# Editing a nanobody against a DUF6894 protein

The target is a DUF6894 domain-containing protein from Rhizobium rosettiformans.

Target sequence: MFYFDIRTEVCTIPDVEGIFMPTADHAIREAQLAARDMVIEAIMRETAIDGTTIEVRDEAGNIVEAVPLTSVIKFGHPHSASGT

Starting nanobody, numbered sequentially along the chain: QVQLQESGGGLVQAGGSLRLSCATSTHTLSTYDMAWFRQAPGKEREFVAVLLAKSGSTDYANSVKNRFTISRDNAKNTVYLQMNSLKPEDTAVYYCAAWEAGRHPGKGALGINWGQGTQVTVSS

Computed backbone of the complex, before any changes:
Amino acid sequence: MFYFDIRTEVCTIPDVEGIFMPTADHAIREAQLAARDMVIEAIMRETAIDGTTIEVRDEAGNIVEAVPLTSVIKFGHPHSASGT
Amino acid sequence: QVQLQESGGGLVQAGGSLRLSCATSTHTLSTYDMAWFRQAPGKEREFVAVLLAKSGSTDYANSVKNRFTISRDNAKNTVYLQMNSLKPEDTAVYYCAAWEAGRHPGKGALGINWGQGTQVTVSS
Repeated sequence: MFYFDIRTEVCTIPDVEGIFMPTADHAIREAQLAARDMVIEAIMRETAIDGTTIEVRDEAGNIVEAVPLTSVIKFGHPHSASGT
Repeated sequence: QVQLQESGGGLVQAGGSLRLSCATSTHTLSTYDMAWFRQAPGKEREFVAVLLAKSGSTDYANSVKNRFTISRDNAKNTVYLQMNSLKPEDTAVYYCAAWEAGRHPGKGALGINWGQGTQVTVSS
């Protein structure tokens, strides 16, 4: 059982239900997918992402992984747009 | 945008009770996860209680378990926090929060609707 807490600049919103995942690696991949969905929603709503981070927590309460929303965004090199 | 309004705060003696209310006239709250948070001076805003829209499940911070109860009255479009056996450490500004119930954890976190807060002061 894994929990996906949302840490923002203001507070942490606990995941109270949790989701069963076979391994920590499955839970981490799910958090990365959820982060992508949140970024897409933020773009569509024109809202700021800030330092929001998904924290994957196990049943013992240990943080297994932290996934910042910005970590799922790929940026290109600024100079590649000029075509030099 | 959901405009949430809290009420019911005030001054109470330790061991006393208060009931906070959170309502809106702009939206039907039955499809929202509803929560209460609180913030004491100089501290981070902390989770108190949540009511999940789809399952109706509730959960509480350990510091308030068995003392606080979150509930909903759909006919009045209102969410309550019943606070019993109050302690001085419960003194804080209490915030109502709402987000659309979603499949992914925190999907609504970027769209959290906050109320303005109501002060609760527990005297010893």

All structures and effects on binding here are a prediction model's best guesses, not measurements.

## Round 1: E100Q

The prediction for E100Q is a probable wash, so the starting design stays. Binder E100, in CDR3, only grazes target R45, and the glutamine has no reliable placement. Such a marginal contact may leave the negative charge little to contribute.

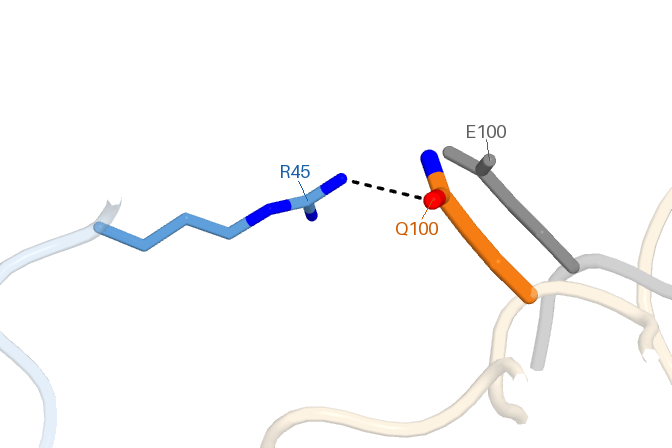
E100Q beside target R45, with the old side chain gray, the new one orange and the target blue. Each close-up shows one of several predicted models, with close polar atoms joined by dashes; some don't hold up in repeat predictions, and the text doesn't count them.

## Round 2: L52K

The model flags L52K as a possible affinity gain, and it becomes the best design so far. Leucine and lysine at this CDR2 position both rest against target loop residues V16 and E17. Lysine's carbon chain probably preserves the packing while its positive tip complements the acidic E17, though no salt bridge appears.

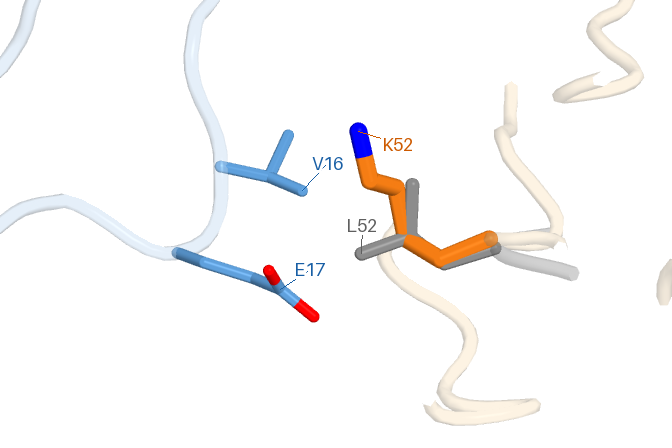
L52K with target V16 and E17.

## Round 3: K107F

For predicted binding, K107F is neutral, and it is not kept. In CDR3, K107 just brushes target M38 and E41. The phenylalanine settles against nonpolar target residues F4, I6, A34 and I54, but binder A109 loses its contact with I6, which may offset the new packing.

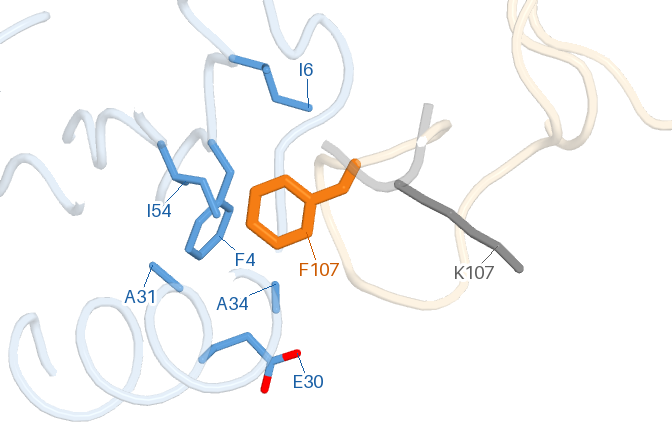
K107F near target F4, I6, A34 and I54, with the old binder overlaid on the new pose.

## Round 4: S55W

With S55W, the modelled grip loosens, so serine stays. Binder S55, in CDR2, hydrogen-bonds to target E17, whereas the tryptophan cannot be placed with confidence. A small hydroxyl seems to suit this spot beside a carboxylate better than a bulky ring does.

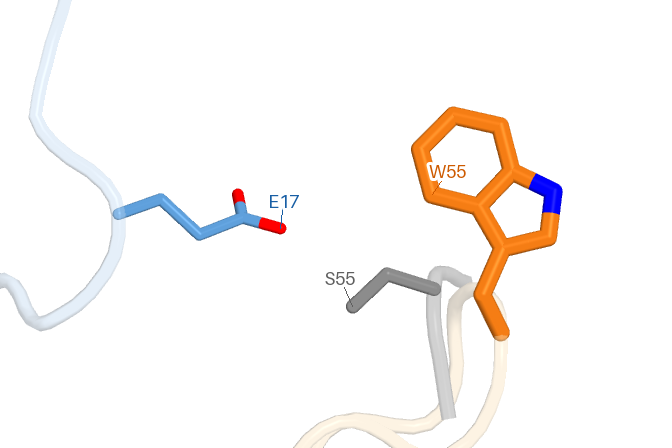
S55W next to target E17.

## Round 5: D59W

Between the best design so far and its D59W variant, the better predicted binder is the variant, by a wide margin. The edit joins L52K.

In CDR2, D59 touches only target V16, while tryptophan covers both V16 and E17. Elsewhere, binder H104 gains a hydrogen bond to target D37. The broad ring likely buries more of the target loop, and removing a negative charge near E17 may help too.

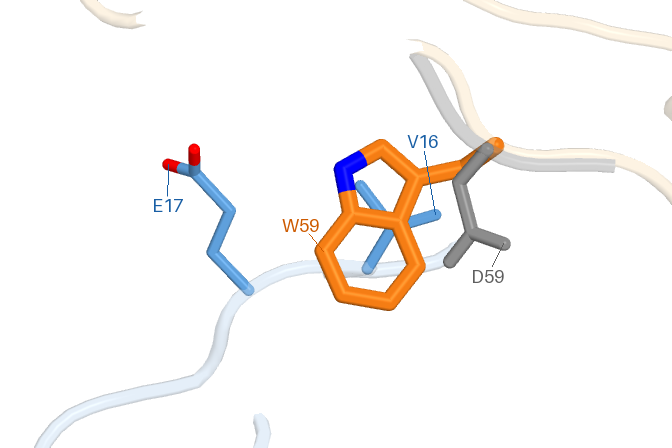
D59W with target V16 and E17.

## Round 6: W59V

The W59V form is predicted to grip less tightly, so tryptophan stays. Valine still meets target V16 but no longer reaches E17. Binder S57 also loses its hydrogen bond to E17, and binder E100 loses a salt bridge with target R45.

A new backbone hydrogen bond between binder R45 and target V10 apparently cannot compensate. Being hydrophobic does not seem to be enough at position 59.

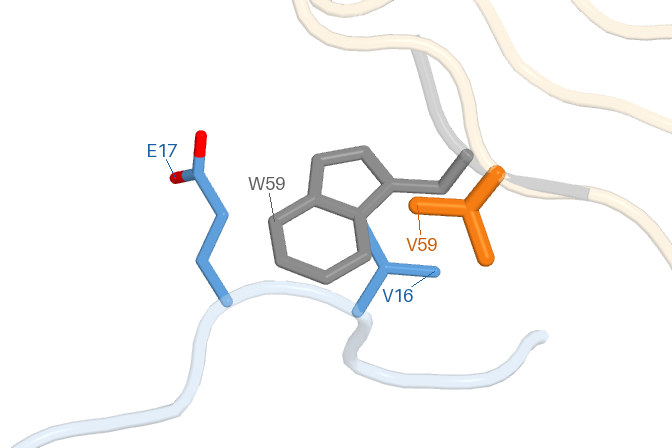
W59V beside target V16 and E17.

## Round 7: H104F

H104F computes as a probable wash and is left behind. Binder H104, in CDR3, lies against target helix residues E30, A34 and D37 and hydrogen-bonds to both acids. Phenylalanine retains only the packing against E30. The contacts do not explain why this costs so little.

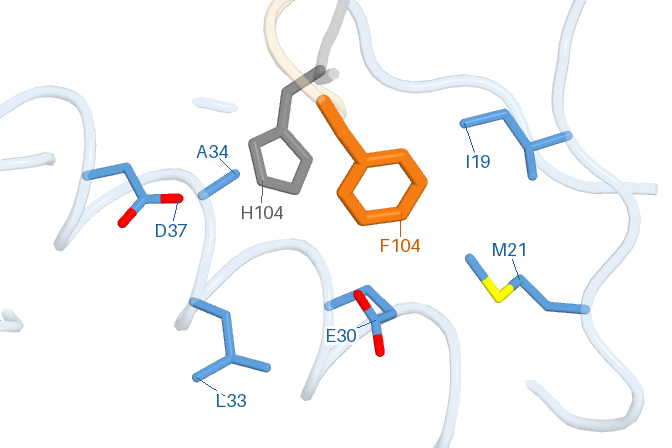
H104F near target E30, L33, A34 and D37.

## Round 8: K52R

K52R is flagged for a possible loss of predicted affinity, so lysine stays. Arginine forms a salt bridge with target E17 but gives up lysine's contact with V16. The hydrogen bonds from binder S55 to target E17 and from binder H104 to target D37 disappear, and contact with target F4 passes from binder P105 to H104.

Both side chains are positive, so the difference probably lies in fit: one salt bridge may not repay the contacts lost around it.

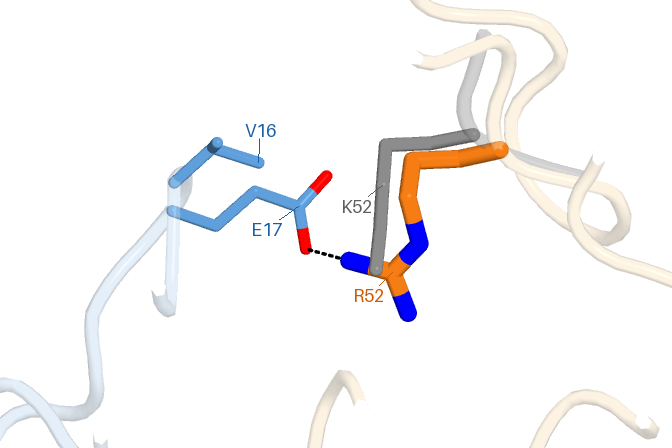
K52R with target V16 and E17.

## Round 9: L110R

For modelled binding, L110R is neutral, and leucine remains. In CDR3, L110 nestles against target M38 and L69, while arginine merely skims target E41 and R45. Binder H104 picks up target L33, and binder P105 lets go of target D15. Losing hydrophobic packing would usually hurt, and these contacts offer no clear reason for the tolerance.

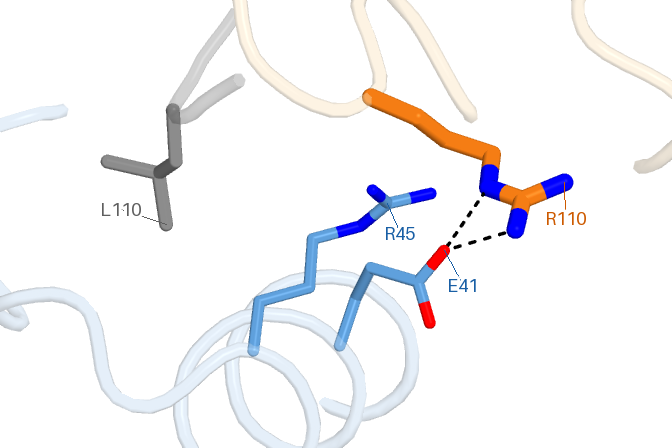
L110R near target E41 and R45, with the old binder overlaid on the new pose.

## Round 10: W59K

The predicted grip of the W59K variant loosens, and the edit is dropped. Lysine keeps the contact with target V16 but loses E17, despite their opposite charges. Binder E100 also ends up close to the like-charged target E41. This suggests that tryptophan's broad surface is worth more here than a positive charge.

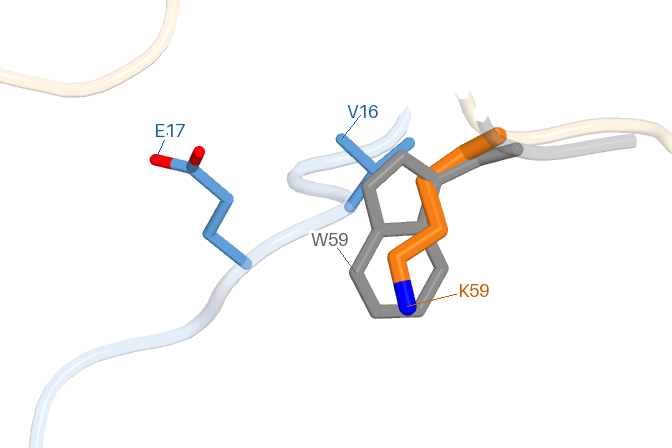
W59K beside target V16 and E17.

## Round 11: W59R

Of the W59R variant and the best design so far, the latter is by far the better predicted binder and stays. Arginine touches only target V16, as aspartate, valine and lysine did. Losing tryptophan's contact with E17 plausibly contributes, but does not explain why this drop is so large.

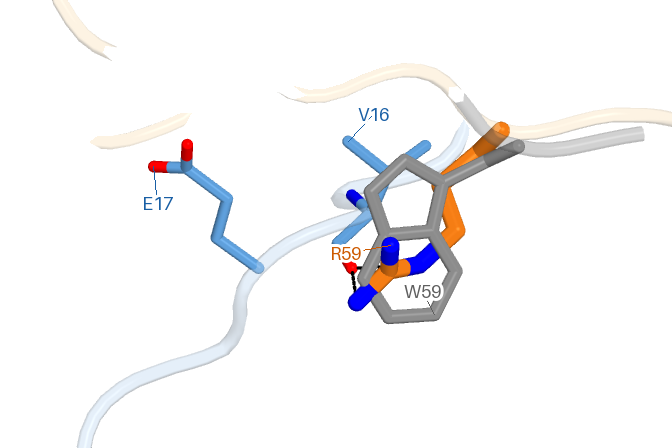
W59R with target V16 and E17.

## Round 12: H104F and A109G

The form carrying H104F and A109G, both in CDR3, is expected to grip about as tightly, and neither edit is kept. Position 104 trades its hydrogen bonds to target E30 and D37 for nonpolar contacts with F4 and M38, while keeping A34. Binder A109 rests on target I6, whereas glycine hardly reaches I6 or T8.

Binder P105 shifts from target F4 to I6 and I13, binder E100 loses its salt bridge with target R45, and binder L110 loses target L69. These gains and losses may roughly cancel.

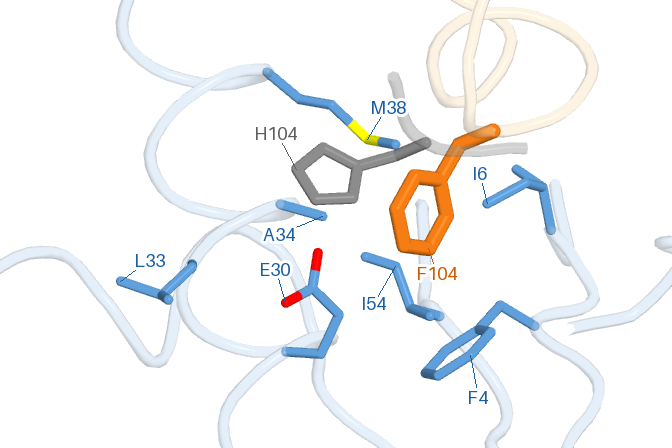
H104F among target F4, E30, A34 and M38.

## Round 13: R103N

R103N is a probable wash in the model, so arginine stays. Binder R103, in CDR3, forms a salt bridge with target E30, while asparagine makes no lasting contact. Neighboring H104 also loses its hydrogen bonds to target E30 and D37. These polar links may add little, perhaps because water can replace them.

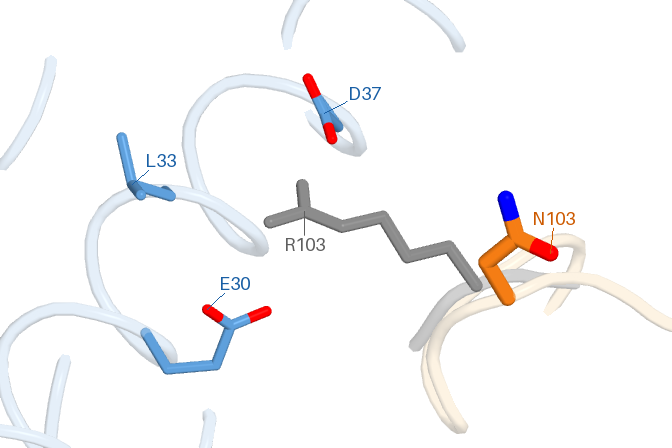
R103N near target E30, L33 and D37.

## Round 14: L29S and K107F

Together, L29S and K107F are flagged for a possible gain in predicted affinity, and both enter the best design so far. Binder position 29, in CDR1, has no consistent target contact before or after. Position 107 goes from grazing target M38 and E41 to having no consistent contact either.

The contacts do not explain the gain, and neither edit can claim it. L29S is untested alone, and K107F alone was neutral in a design that lacked W59.

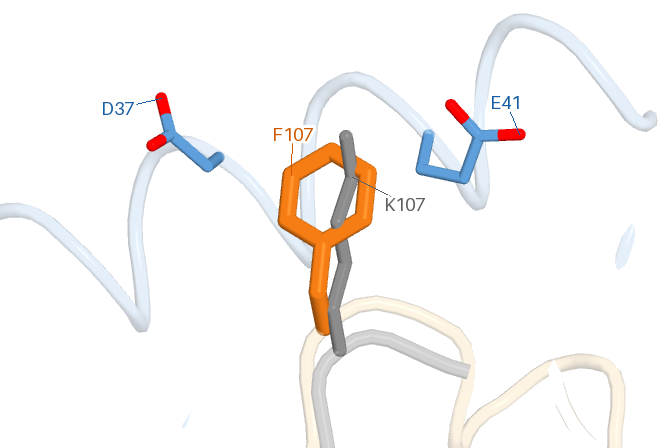
K107F near target D37 and E41.

## Round 15: G111P

For predicted binding, G111P is detrimental, so glycine stays. In CDR3, G111 makes no regular target contact, while proline leans against target R45. Proline restricts the backbone and removes its amide hydrogen, so strain in the loop may outweigh the added contact.

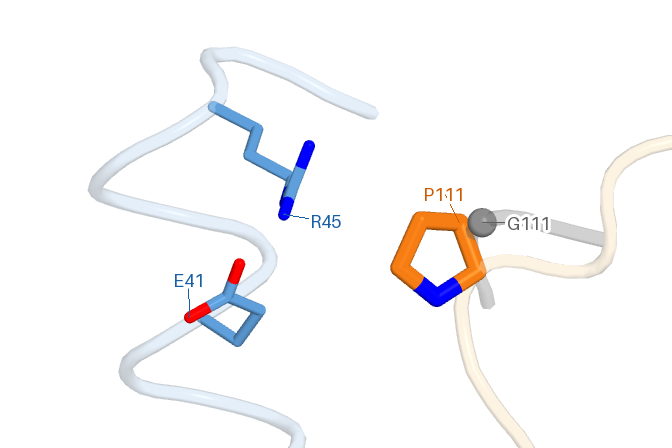
G111P beside target E41 and R45.

## Round 16: L110F

With L110F, the computed grip loosens, and leucine is retained. Binder L110 now contacts target M38, A42, T52 and L69. Phenylalanine keeps all but T52, and its rigid ring may fit this patch poorly. Flexible arginine was tolerated in an earlier design, which points to shape more than to a strict need for hydrophobicity.

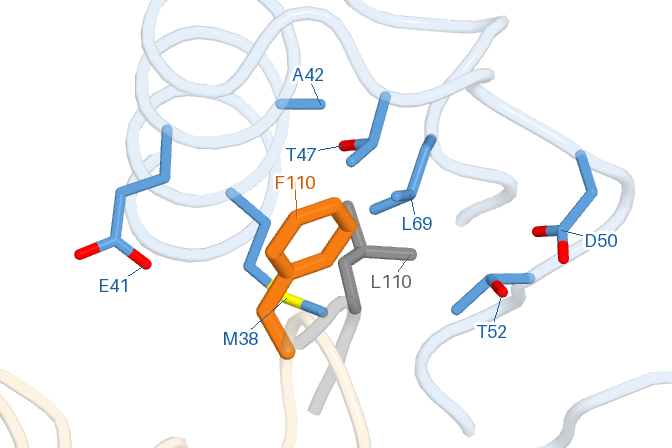
L110F among target M38, A42, T52 and L69.

## The resulting design

The best design overall carries L29S, L52K, D59W and K107F. It is predicted to bind far better than the start, with moderate confidence in the modelled interface.

Final sequence: QVQLQESGGGLVQAGGSLRLSCATSTHTSSTYDMAWFRQAPGKEREFVAVLKAKSGSTWYANSVKNRFTISRDNAKNTVYLQMNSLKPEDTAVYYCAAWEAGRHPGFGALGINWGQGTQVTVSS

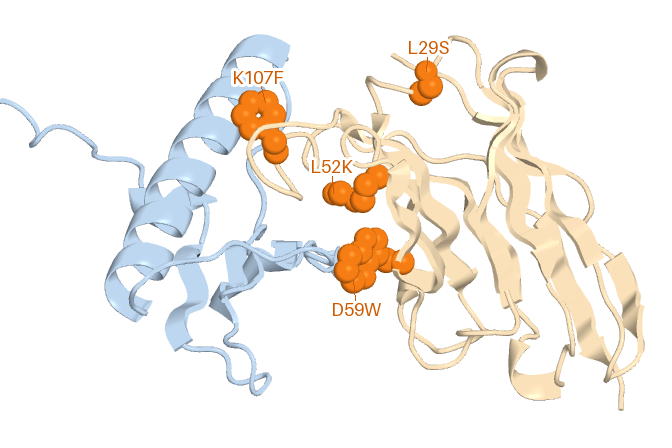
The whole final complex, with the target pale blue, the binder pale orange and the edited side chains as orange spheres.

## What this target wants

The clearest predicted preferences lie where CDR2 meets target V16 and E17. They favor a broad tryptophan at binder position 59 and a lysine at 52, each touching both residues, with the small S55 hydrogen-bonding to E17 alongside S57. They disfavor aspartate, valine, lysine and especially arginine at 59, as well as arginine at 52 and tryptophan at 55.

Binder F37, R45, F47, V50, W99, I112 and W114 pack along the target loop from V10 to V16, though no edit tests them.

On the target's helical side, the predictions favor flexible glycine over proline at binder position 111, and leucine over phenylalanine at 110. The polar contacts of binder R103 and H104 look replaceable, while S29 and F107 are supported only as a pair. Above all, the predictions favor covering target V16 and E17 together while preserving the hydrogen bonds around them.